How does a small protein hold a surface that is sticky and charged at once? That is the problem here. The target is an amino acid-binding ACT domain-containing protein from Halobacteria, and the site in question sets a strand beside a helix. The strand mixes greasy, polar and charged side chains. The helix offers small and greasy residues between arginines and a glutamate. A binder has to cover the greasy parts without stranding the charges.

The binder is a nanobody, which meets its target mainly through three loops, CDR1, CDR2 and CDR3. Every structure and every effect on binding described here is computed by a structure prediction model, not measured. Binder residues are numbered straight along the chain shown, not by an antibody scheme.

Target sequence: MPTQVALWSMSLAAETRRVAESHPFLVAALRAGVVNYTAAARFLEVDGETDAVATALRRYAEASPAYETESRDVRVTMKSEIGAVEPGTDDALLSLGGTAFGPGGGDRTGILVTGDVDAAALANIVQRLALEEITPLAAAVGDGSLLVIVERLEGANALRAVEDALENVPRTT

Starting binder: DVQLQASGGGSVQAGGSLRLSCVASQNISSIDWMGWYRQVPGSQRERVALIGGSDTDYAGSVEGRFTISRDNAKNSIYLQMNNLKPEDSAVYYCRAYTDGSYWGQGTQVTVSS

Modelled complex:
């Protein structure tokens, strides 16, 4: 009985971690210590008793690095009149899937961020834009540069979202 | 590079007005977006107002009280601040969203109860 229970508990803990990690927002919330474990256990619907799943989530949170954010040292440039350009021209700011964006008479706005940028910064920016109900036409990061392209009328709101996101980028573990 | 110098700050009683000026070192007609920020010691800089072409945007805390404007002939942007509150006290900075822009020196605004 004790060995059977111990083995089942280890399997439940592993399954609980696996299912929790399929929900990145919940992992971040667990690390931040802002989660009701019983409610989180019900949300996940892991096969097992809710109290046992909640205990596994609490232990997972206690073993995890604390949730921390950092401000990124960057420069931000706004570029107006962005539109479609020929791929491979010197004017293209971003090429993706046969579409290239650049200056020259379009009705889009580009927000270019240079400096301390990476995938974590881009992820936080896109999530912050989603809270403002802004869907970028394109977004990319690479080689110390990050670019977001939005509709012209969203330009100021998108800039606010981008700058806010860069002040509080989650640290990766 | 664009050098920016903010001025026009000072001390004023709550309910009063101030007009900030920001002069650029070069022609700003080719710079699409410019703005005003403010900072209280120990806090992050807060965006106050933006202007880009005919588009303007304001922080919620200042909307209806502050007006950003631009005069390309004078290489300047302005911030008209009306109905000032103690929480508006800060160092105010201007910014251009272009390569080579800087936060130049700011101008202190102090609003007394």
């Amino acid at each position: 009985m004790p060995t059977q229970v111990a083995l089942w508990s280890m399997s439940l803990a592993a399954e609980t971690r696996r299912v929790a990690e399929s929900h990145p927002f919940l992992v971040a919330a667990l690390r931040a210590g802002v989660v009701n474990y019983t409610a989180a256990a019900r949300f996940l619907e892991v096969d097992g008793e809710t109290d046992a799943v909640a205990t596994a989530l609490r232990r997972y949170a206690e073993a995890s690095p604390a949730y921390e954010t950092e401000s990124r040292d960057v420069r931000v440039t706004m570029k107006s009149e962005i539109g479609a350009v020929e791929p491979g021209t010197d004017d293209a700011l971003l090429s993706l899937g046969g579409t290239a964006f650049g200056p020259g008479g379009g009705d889009r706005t580009g927000i270019l961020v240079t400096g301390d940028v990476d995938a974590a910064a881009l992820a936080n920016i896109v999530q912050r834009l989603a809270l403002e109900e802004i869907t970028p036409l394109a977004a990319a990061v690479g080689d110390g540069s990050l670019l977001v392209i939005v509709e012209r009328l969203e330009g100021a709101n998108a800039l606010r979202a981008v700058e806010d996101a860069l002040e509080n980028v989650p640290r990766t573990t | 590079d664009v050098q920016l110098q903010a001025s026009g700050g000072g001390s004023v009683q709550a309910g009063g007005s101030l007009r900030l000026s920001c002069v650029a070192s070069q022609n700003i007609s080719s710079i699409d977006w410019m703005g005003w920020y403010r900072q209280v010691p120990g806090s992050q800089r807060e965006r106050v107002a933006l202007i880009g072409g005919s588009d303007t945007d304001y922080a919620g805390s200042v909307e209806g009280r502050f007006t950003i404007s631009r005069d390309n002939a004078k290489n300047s942007i302005y911030l008209q601040m009306n109905n000032l509150k103690p929480e508006d006290s800060a160092v105010y900075y201007c910014r251009a969203y272009t390569d080579g822009s800087y936060w130049g020196q700011g101008t202190q605004v102090t609003v007394s109860s």

In the starting model, binder W33 and Y97 cover target M78, while binder D55 and R95 pair with target R152 and E163. Each mutant below is compared with the running best, which changes only when a mutant is predicted to improve on it.

### D32Q and S101Y

If D32Q in CDR1 and S101Y in CDR3 went into the binder together, would the complex be more or less stable? D32 hydrogen-bonds to target S80 and rests against it; S101 only grazes target R75.

About equally stable, by prediction, so the running best stays as it is. Q32 still reaches S80, now hydrogen-bonding to its backbone, and Y101 finds no lasting partner. Glutamine is polar like aspartate, which probably explains why so little changes.

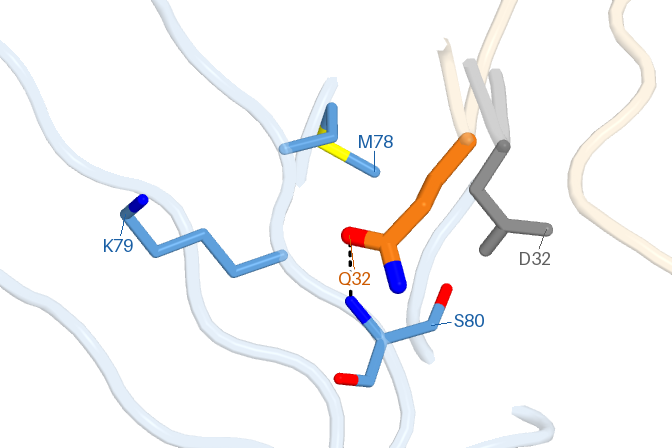
Close-up of D32Q near target M78, K79 and S80, with the old side chain gray, the new one orange and the target's residues blue. Only one of the repeated predictions is pictured each time, with dashes for its possible hydrogen bonds; the text goes by what most predictions agree on, which may be fewer bonds.

### D55K and D99N

How does D55K in CDR2 look for binding, when D99N in CDR3 comes with it? D55 forms a salt bridge with target R152, and D99 hydrogen-bonds to target T77.

Poor: binding is predicted to deteriorate badly, and neither substitution is kept. The model settles on no reliable placement for K55 or N99, so their new contacts cannot be read. A likely contributor is charge, since lysine would bring a positive group towards an arginine. The pair does not show how much N99 matters.

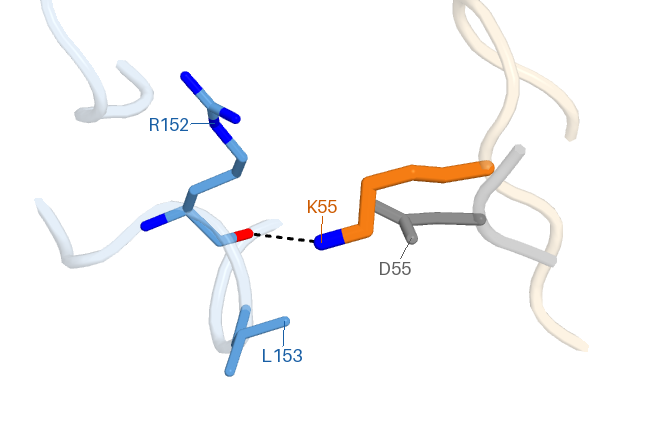
Close-up of D55K beside target R152 and L153.

### D55E and T98V

Now rate D55E, made together with T98V in CDR3. D55 has its salt bridge with target R152, while T98 makes only light contact with target R75, V76 and T77.

Beneficial, most likely: the mutant is predicted to be better, and both substitutions enter the running best. E55 keeps the salt bridge, V98 still only skims V76 and T77, and binder W33 now also rests on target G155. Glutamate has the same charge on a longer side chain, which may suit R152, but the two substitutions were not separated.

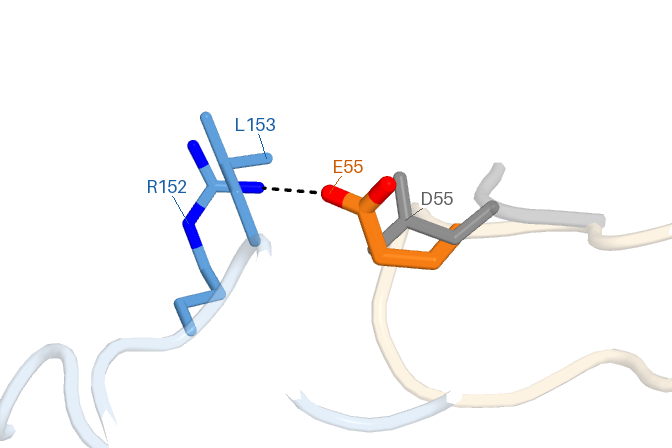
Close-up of D55E beside target R152 and L153.

### I31N

Does I31N in CDR1 make the binder stick better to the target? I31 has no steady contact there, though target S80 and E81 lie close by.

Yes, and by a large margin, according to the prediction; N31 joins the running best. Its side chain hydrogen-bonds to the backbone of S80, the two backbones also bond to each other, and N31 packs against S80 and E81. Nearby, binder D32 swaps its bond to S80 for a salt bridge with target K79. As this substitution stands alone, the gain belongs to it, probably because asparagine can hydrogen-bond where isoleucine's greasy side chain cannot.

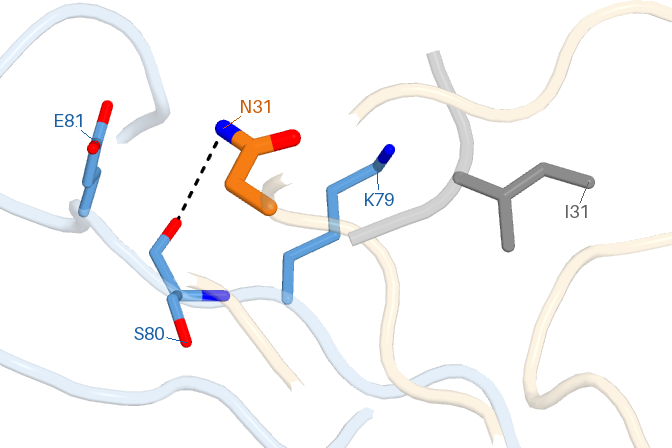
Close-up of I31N near target K79, S80 and E81, with the old binder laid onto the new pose.

### N31K and D99Y

If position 31 changes again, by N31K, and D99Y comes along, is the complex more or less stable? N31 has the S80 and E81 contacts just described. D99 now lies only lightly against target T77.

Less stable, the model predicts, so N31 and D99 remain. K31 gains a salt bridge with E81 and keeps the backbone pairing with S80, but its side chain no longer bonds to S80. Y99 touches T77 as lightly as D99 did. Perhaps the new charge pair does not repay the lost polar contact, though D99Y may share the blame.

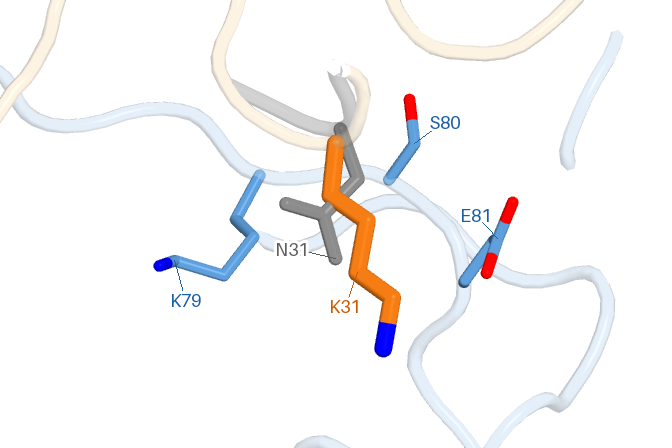
Close-up of N31K near target K79, S80 and E81.

### L50N and S54N

How does L50N look for binding, paired with S54N, also in CDR2? L50 packs against target A156, and S54 just brushes target R152.

Poor; the predicted loss is large, and the running best is unchanged. N50 has only a faint contact with target L159, N54 has no steady one, and binder Y97 no longer packs on target V76. Asparagine is a poor match for a greasy surface, a plausible reason for the loss, although S54N could contribute.

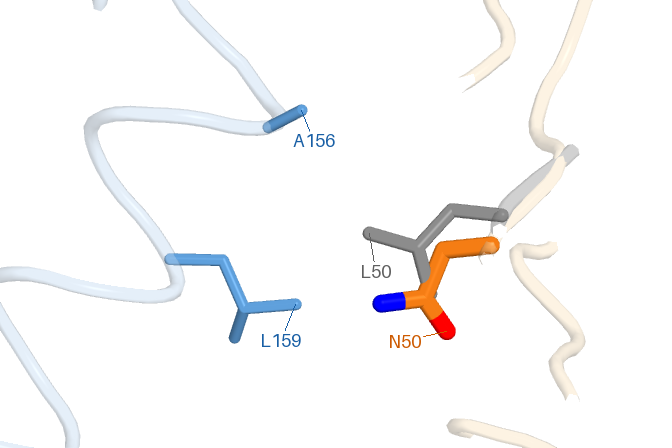
Close-up of L50N near target A156 and L159.

### S54A and Y102K

Rate S54A together with Y102K in CDR3. Both old residues sit at the margin: S54 lightly touches target R152, and Y102 lightly touches target R75.

Neutral, most likely. The prediction barely moves, and the running best keeps S54 and Y102. Neither A54 nor K102 has a steady contact, while binder S101 picks up hydrogen bonds with target V76. With so little contact to lose, a small effect is unsurprising.

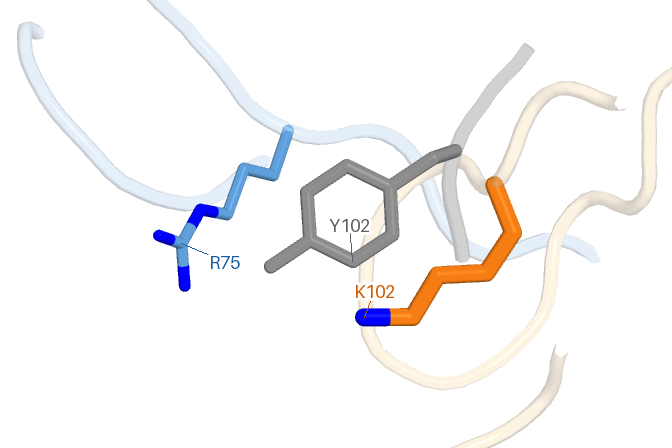
Close-up of Y102K near target R75.

### D32V and Y97R

Does swapping D32V and Y97R together make the binder hold better? D32 has its salt bridge with target K79. Y97, in CDR3, packs across target V76, T77, M78 and L159 and pairs its backbone with that of M78.

No, binding is predicted to be far worse, so both old residues stay. The model gives no trustworthy position for V32 or R97. The pair removes a charge partner for K79 and a broad aromatic ring from a greasy patch, and either loss could hurt; the result cannot divide the blame.

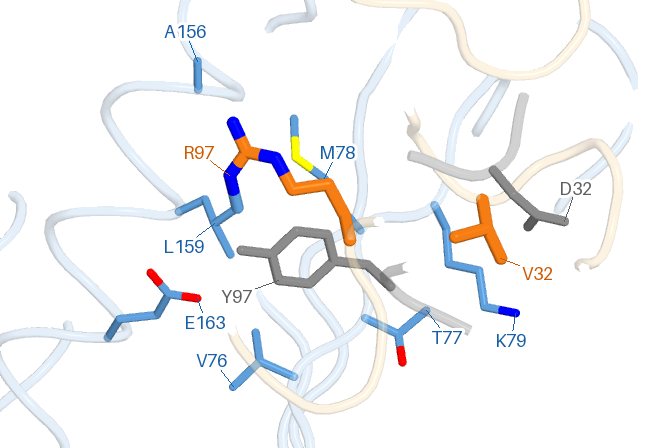
Close-up of D32V and Y97R, with target V76, T77, M78, K79, A156, L159 and E163.

### N31S and D32Y

With N31S and D32Y side by side in CDR1, is the complex more or less stable? N31 holds target S80 and packs on E81, and D32 has the salt bridge with target K79.

More stable, in the model's estimate, and both substitutions are carried forward. S31 hydrogen-bonds to K79 while keeping the backbone pairing with S80 and the packing on S80 and E81. Y32 gives up the salt bridge and lies against target T77 and K79. A tyrosine ring offers more surface for packing than aspartate, which may help, but the two changes are not told apart.

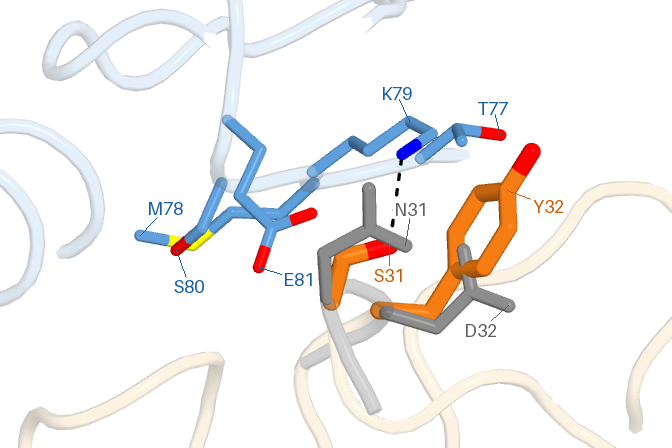
Close-up of N31S and D32Y near target T77, M78, K79, S80 and E81.

### W33V

How does W33V look for binding, made on its own? W33, in CDR1, packs on target M78 and K79, hydrogen-bonds to target S80, and pairs its backbone with that of M78.

Poor: a large loss is predicted, and W33 stays. V33 keeps the backbone pairing and still packs on M78 and K79, but has no bond to S80. Its neighbor S31 loses its bond to K79 and its packing on S80 and E81. Valine is much smaller and has no ring, so it probably covers the site less well.

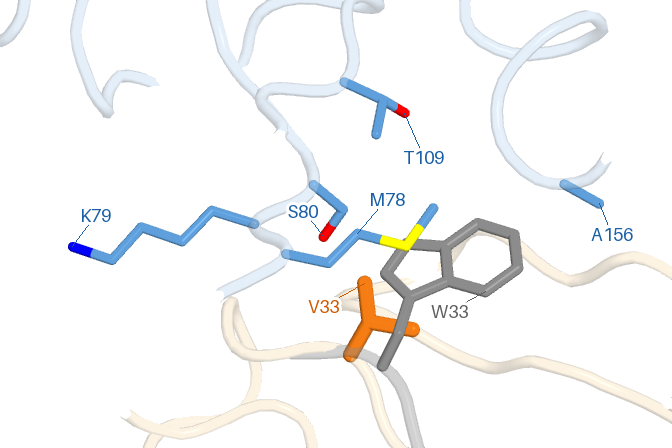
Close-up of W33V near target M78, K79, S80, T109 and A156.

### L50Y and D99Y

Rate L50Y combined with D99Y. L50 packs on target A156; D99 now has a salt bridge with target R75 and a backbone hydrogen bond to target T77.

Harmful, most likely, and the running best holds. Y50 packs on both A156 and L159, and Y99 packs on target T114 while keeping the backbone bond. The salt bridge with R75 is gone, as a tyrosine side chain lacks aspartate's negative charge. That may outweigh the added packing, though L50Y could also be at fault.

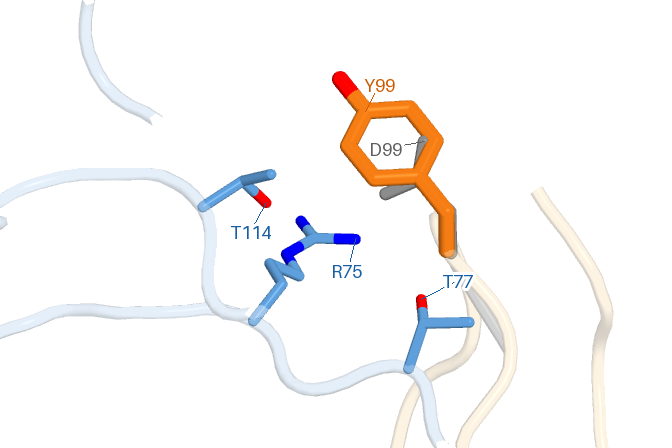
Close-up of D99Y near target R75, T77 and T114.

### S31R and Y32H

Does the binder grip better with S31R and Y32H? S31 bonds to target K79 and packs on S80 and E81, and Y32 packs on target T77 and K79.

No, the prediction is for worse binding, and S31 and Y32 remain. R31 forms a salt bridge with E81 and keeps its backbone pairing with S80, but no longer bonds to K79. H32 packs on K79 alone, and binder D99 loses its salt bridge with R75. Histidine's smaller ring may cover less of the strand, but the contribution of each substitution is unknown.

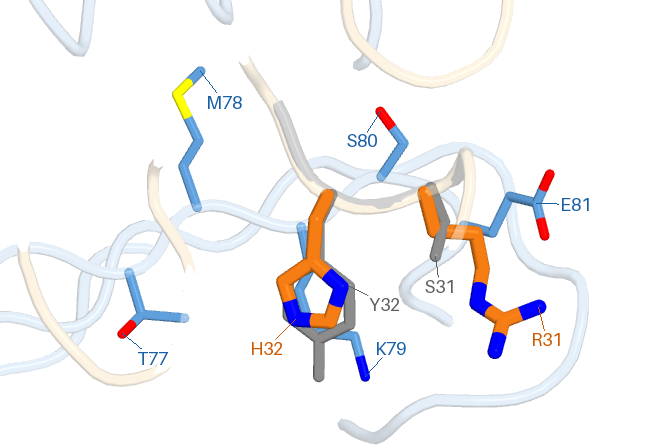
Close-up of S31R and Y32H near target T77, M78, K79, S80 and E81.

### E55W

If E55W goes in alone, is the complex more or less stable? E55 packs on target R152 and forms a salt bridge with it.

Much less stable, the model predicts; E55 is kept. W55 turns up against target L153 instead, and binder S31 no longer packs on S80. Tryptophan has no negative charge to offer R152, which is the likely heart of the problem.

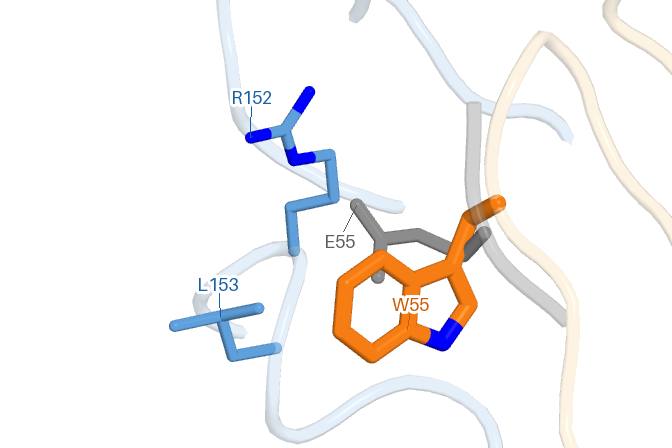
Close-up of E55W beside target R152 and L153.

### G52N

How does G52N in CDR2 look for binding? G52 only just touches target S80.

Poor, with a large predicted loss, so the glycine stays. Yet N52 gains a hydrogen bond to S80, and binder L50 adds packing on L159. S31 does lose its packing on S80, but the contacts do not really account for so large a drop. Asparagine's extra bulk may be unwelcome here.

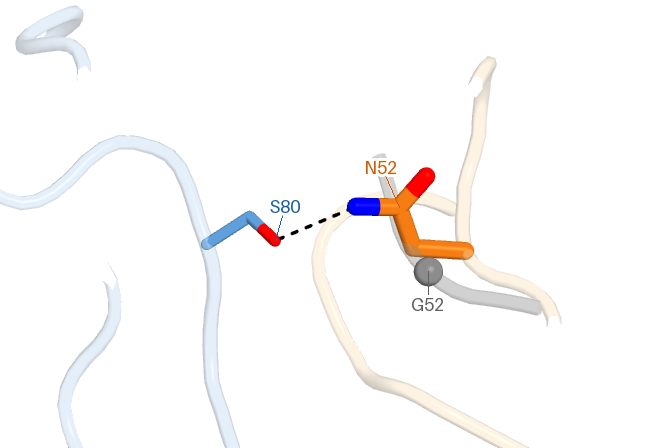
Close-up of G52N near target S80.

### Y32W and G100S

Rate Y32W, joined by G100S in CDR3. Y32 packs on target T77 and K79, while G100 has slight contact with target R75.

Harmful, most likely, and severely so; neither substitution is adopted. W32 shifts its packing to M78 and K79, S100 has no steady contact, and binder D99 loses both its salt bridge with R75 and its backbone bond to T77. The larger ring may disturb the fit, but G100S sits right beside D99 and could equally be responsible.

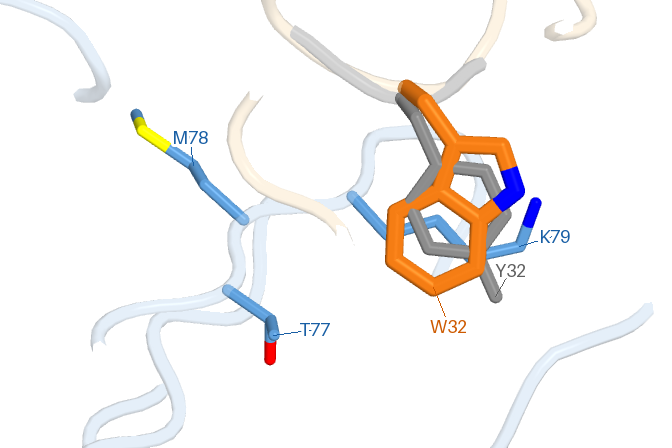
Close-up of Y32W near target T77, M78 and K79.

### Y97P and V98I

Do Y97P and V98I make the binder stick better? Y97 packs on target V76, T77, M78, L159 and E163 and pairs its backbone with M78. V98 merely skims V76 and T77.

No, binding is predicted to be far worse, and the running best is unchanged. P97 keeps the backbone pairing but packs only on M78 and L159, and I98 touches what V98 did. S31 also loses its side-chain bond to K79 and its packing. Proline's small side chain, with no aromatic ring, probably covers too little of the patch.

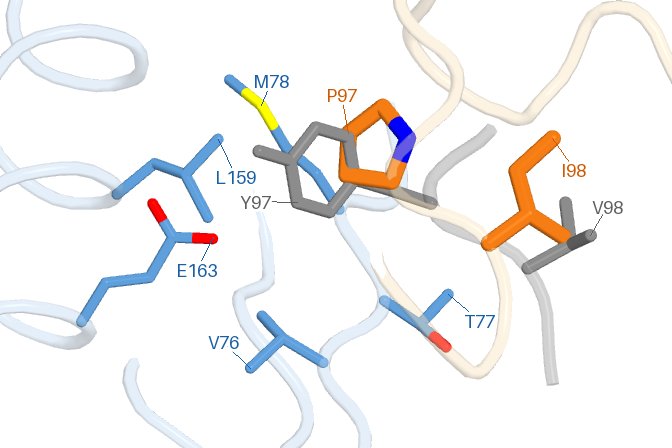
Close-up of Y97P and V98I near target V76, T77, M78, L159 and E163.

### E55Q and Y97F

What if E55Q and Y97F go in together: more stable, or less? E55 has its salt bridge with target R152, and Y97 its wide packing and backbone pairing.

Less stable, by prediction, so both old residues stay. Q55 still packs on R152 and hydrogen-bonds to its backbone, but the salt bridge is gone. F97 keeps everything except the packing on E163. Losing the charge at position 55 is a reasonable suspect, yet the lost tyrosine hydroxyl may matter too.

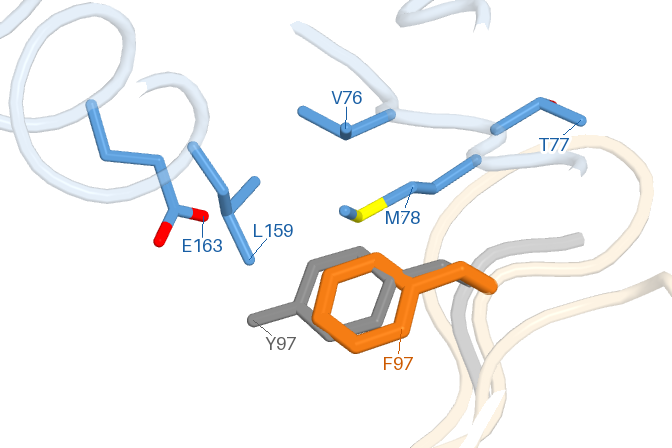
Close-up of Y97F near target V76, T77, M78, L159 and E163.

### What this target wants from a binder

The overall best is therefore the start with I31S, D32Y, D55E and T98V, predicted to bind far better than the starting design.

Final binder: DVQLQASGGGSVQAGGSLRLSCVASQNISSSYWMGWYRQVPGSQRERVALIGGSETDYAGSVEGRFTISRDNAKNSIYLQMNNLKPEDSAVYYCRAYVDGSYWGQGTQVTVSS

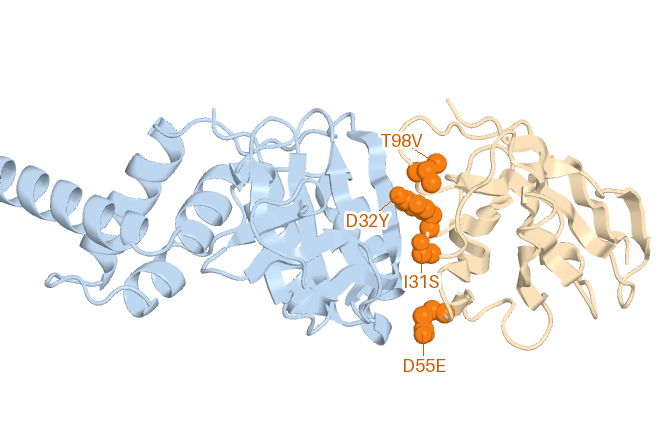
The whole final complex, with the target pale blue, the binder pale orange and the side chains that differ from the start shown as orange spheres.

So what do the predictions favor? Along the strand, they favor a small polar residue at binder position 31, beside target K79, S80 and E81. Asparagine clearly beats isoleucine there, and serine does well alongside Y32. Lysine and arginine both reach E81, yet both appear in losing pairs, so a salt bridge there is no guarantee of a gain. At position 32, tyrosine belongs to the best combination, while histidine and tryptophan appear only in mutants that lose.

Aromatic cover matters too. W33 is the clearest case, since valine fails there on its own. Y97 spans the greasy patch around V76, M78 and L159, and arginine, proline and phenylalanine all come with losses, though never alone. L50 suits A156 better than asparagine or tyrosine seem to, with the same caution.

Charge has to match the target. Position 55 wants a negative side chain facing R152: tryptophan fails alone, and lysine and glutamine fail in company. At position 99, aspartate can pair with R75, and no mutant that replaces it does better. R95, never varied, pairs with E163 in the final model.

What should be avoided? Bulk at G52, even when it brings a new hydrogen bond, and the loss of negative charge at 55. The margins are more forgiving: S101Y and Y102K each appear in a pair that changes little. The broader lesson is that one added contact does not ensure a better design; the predictions favor substitutions that leave the neighboring contacts in place.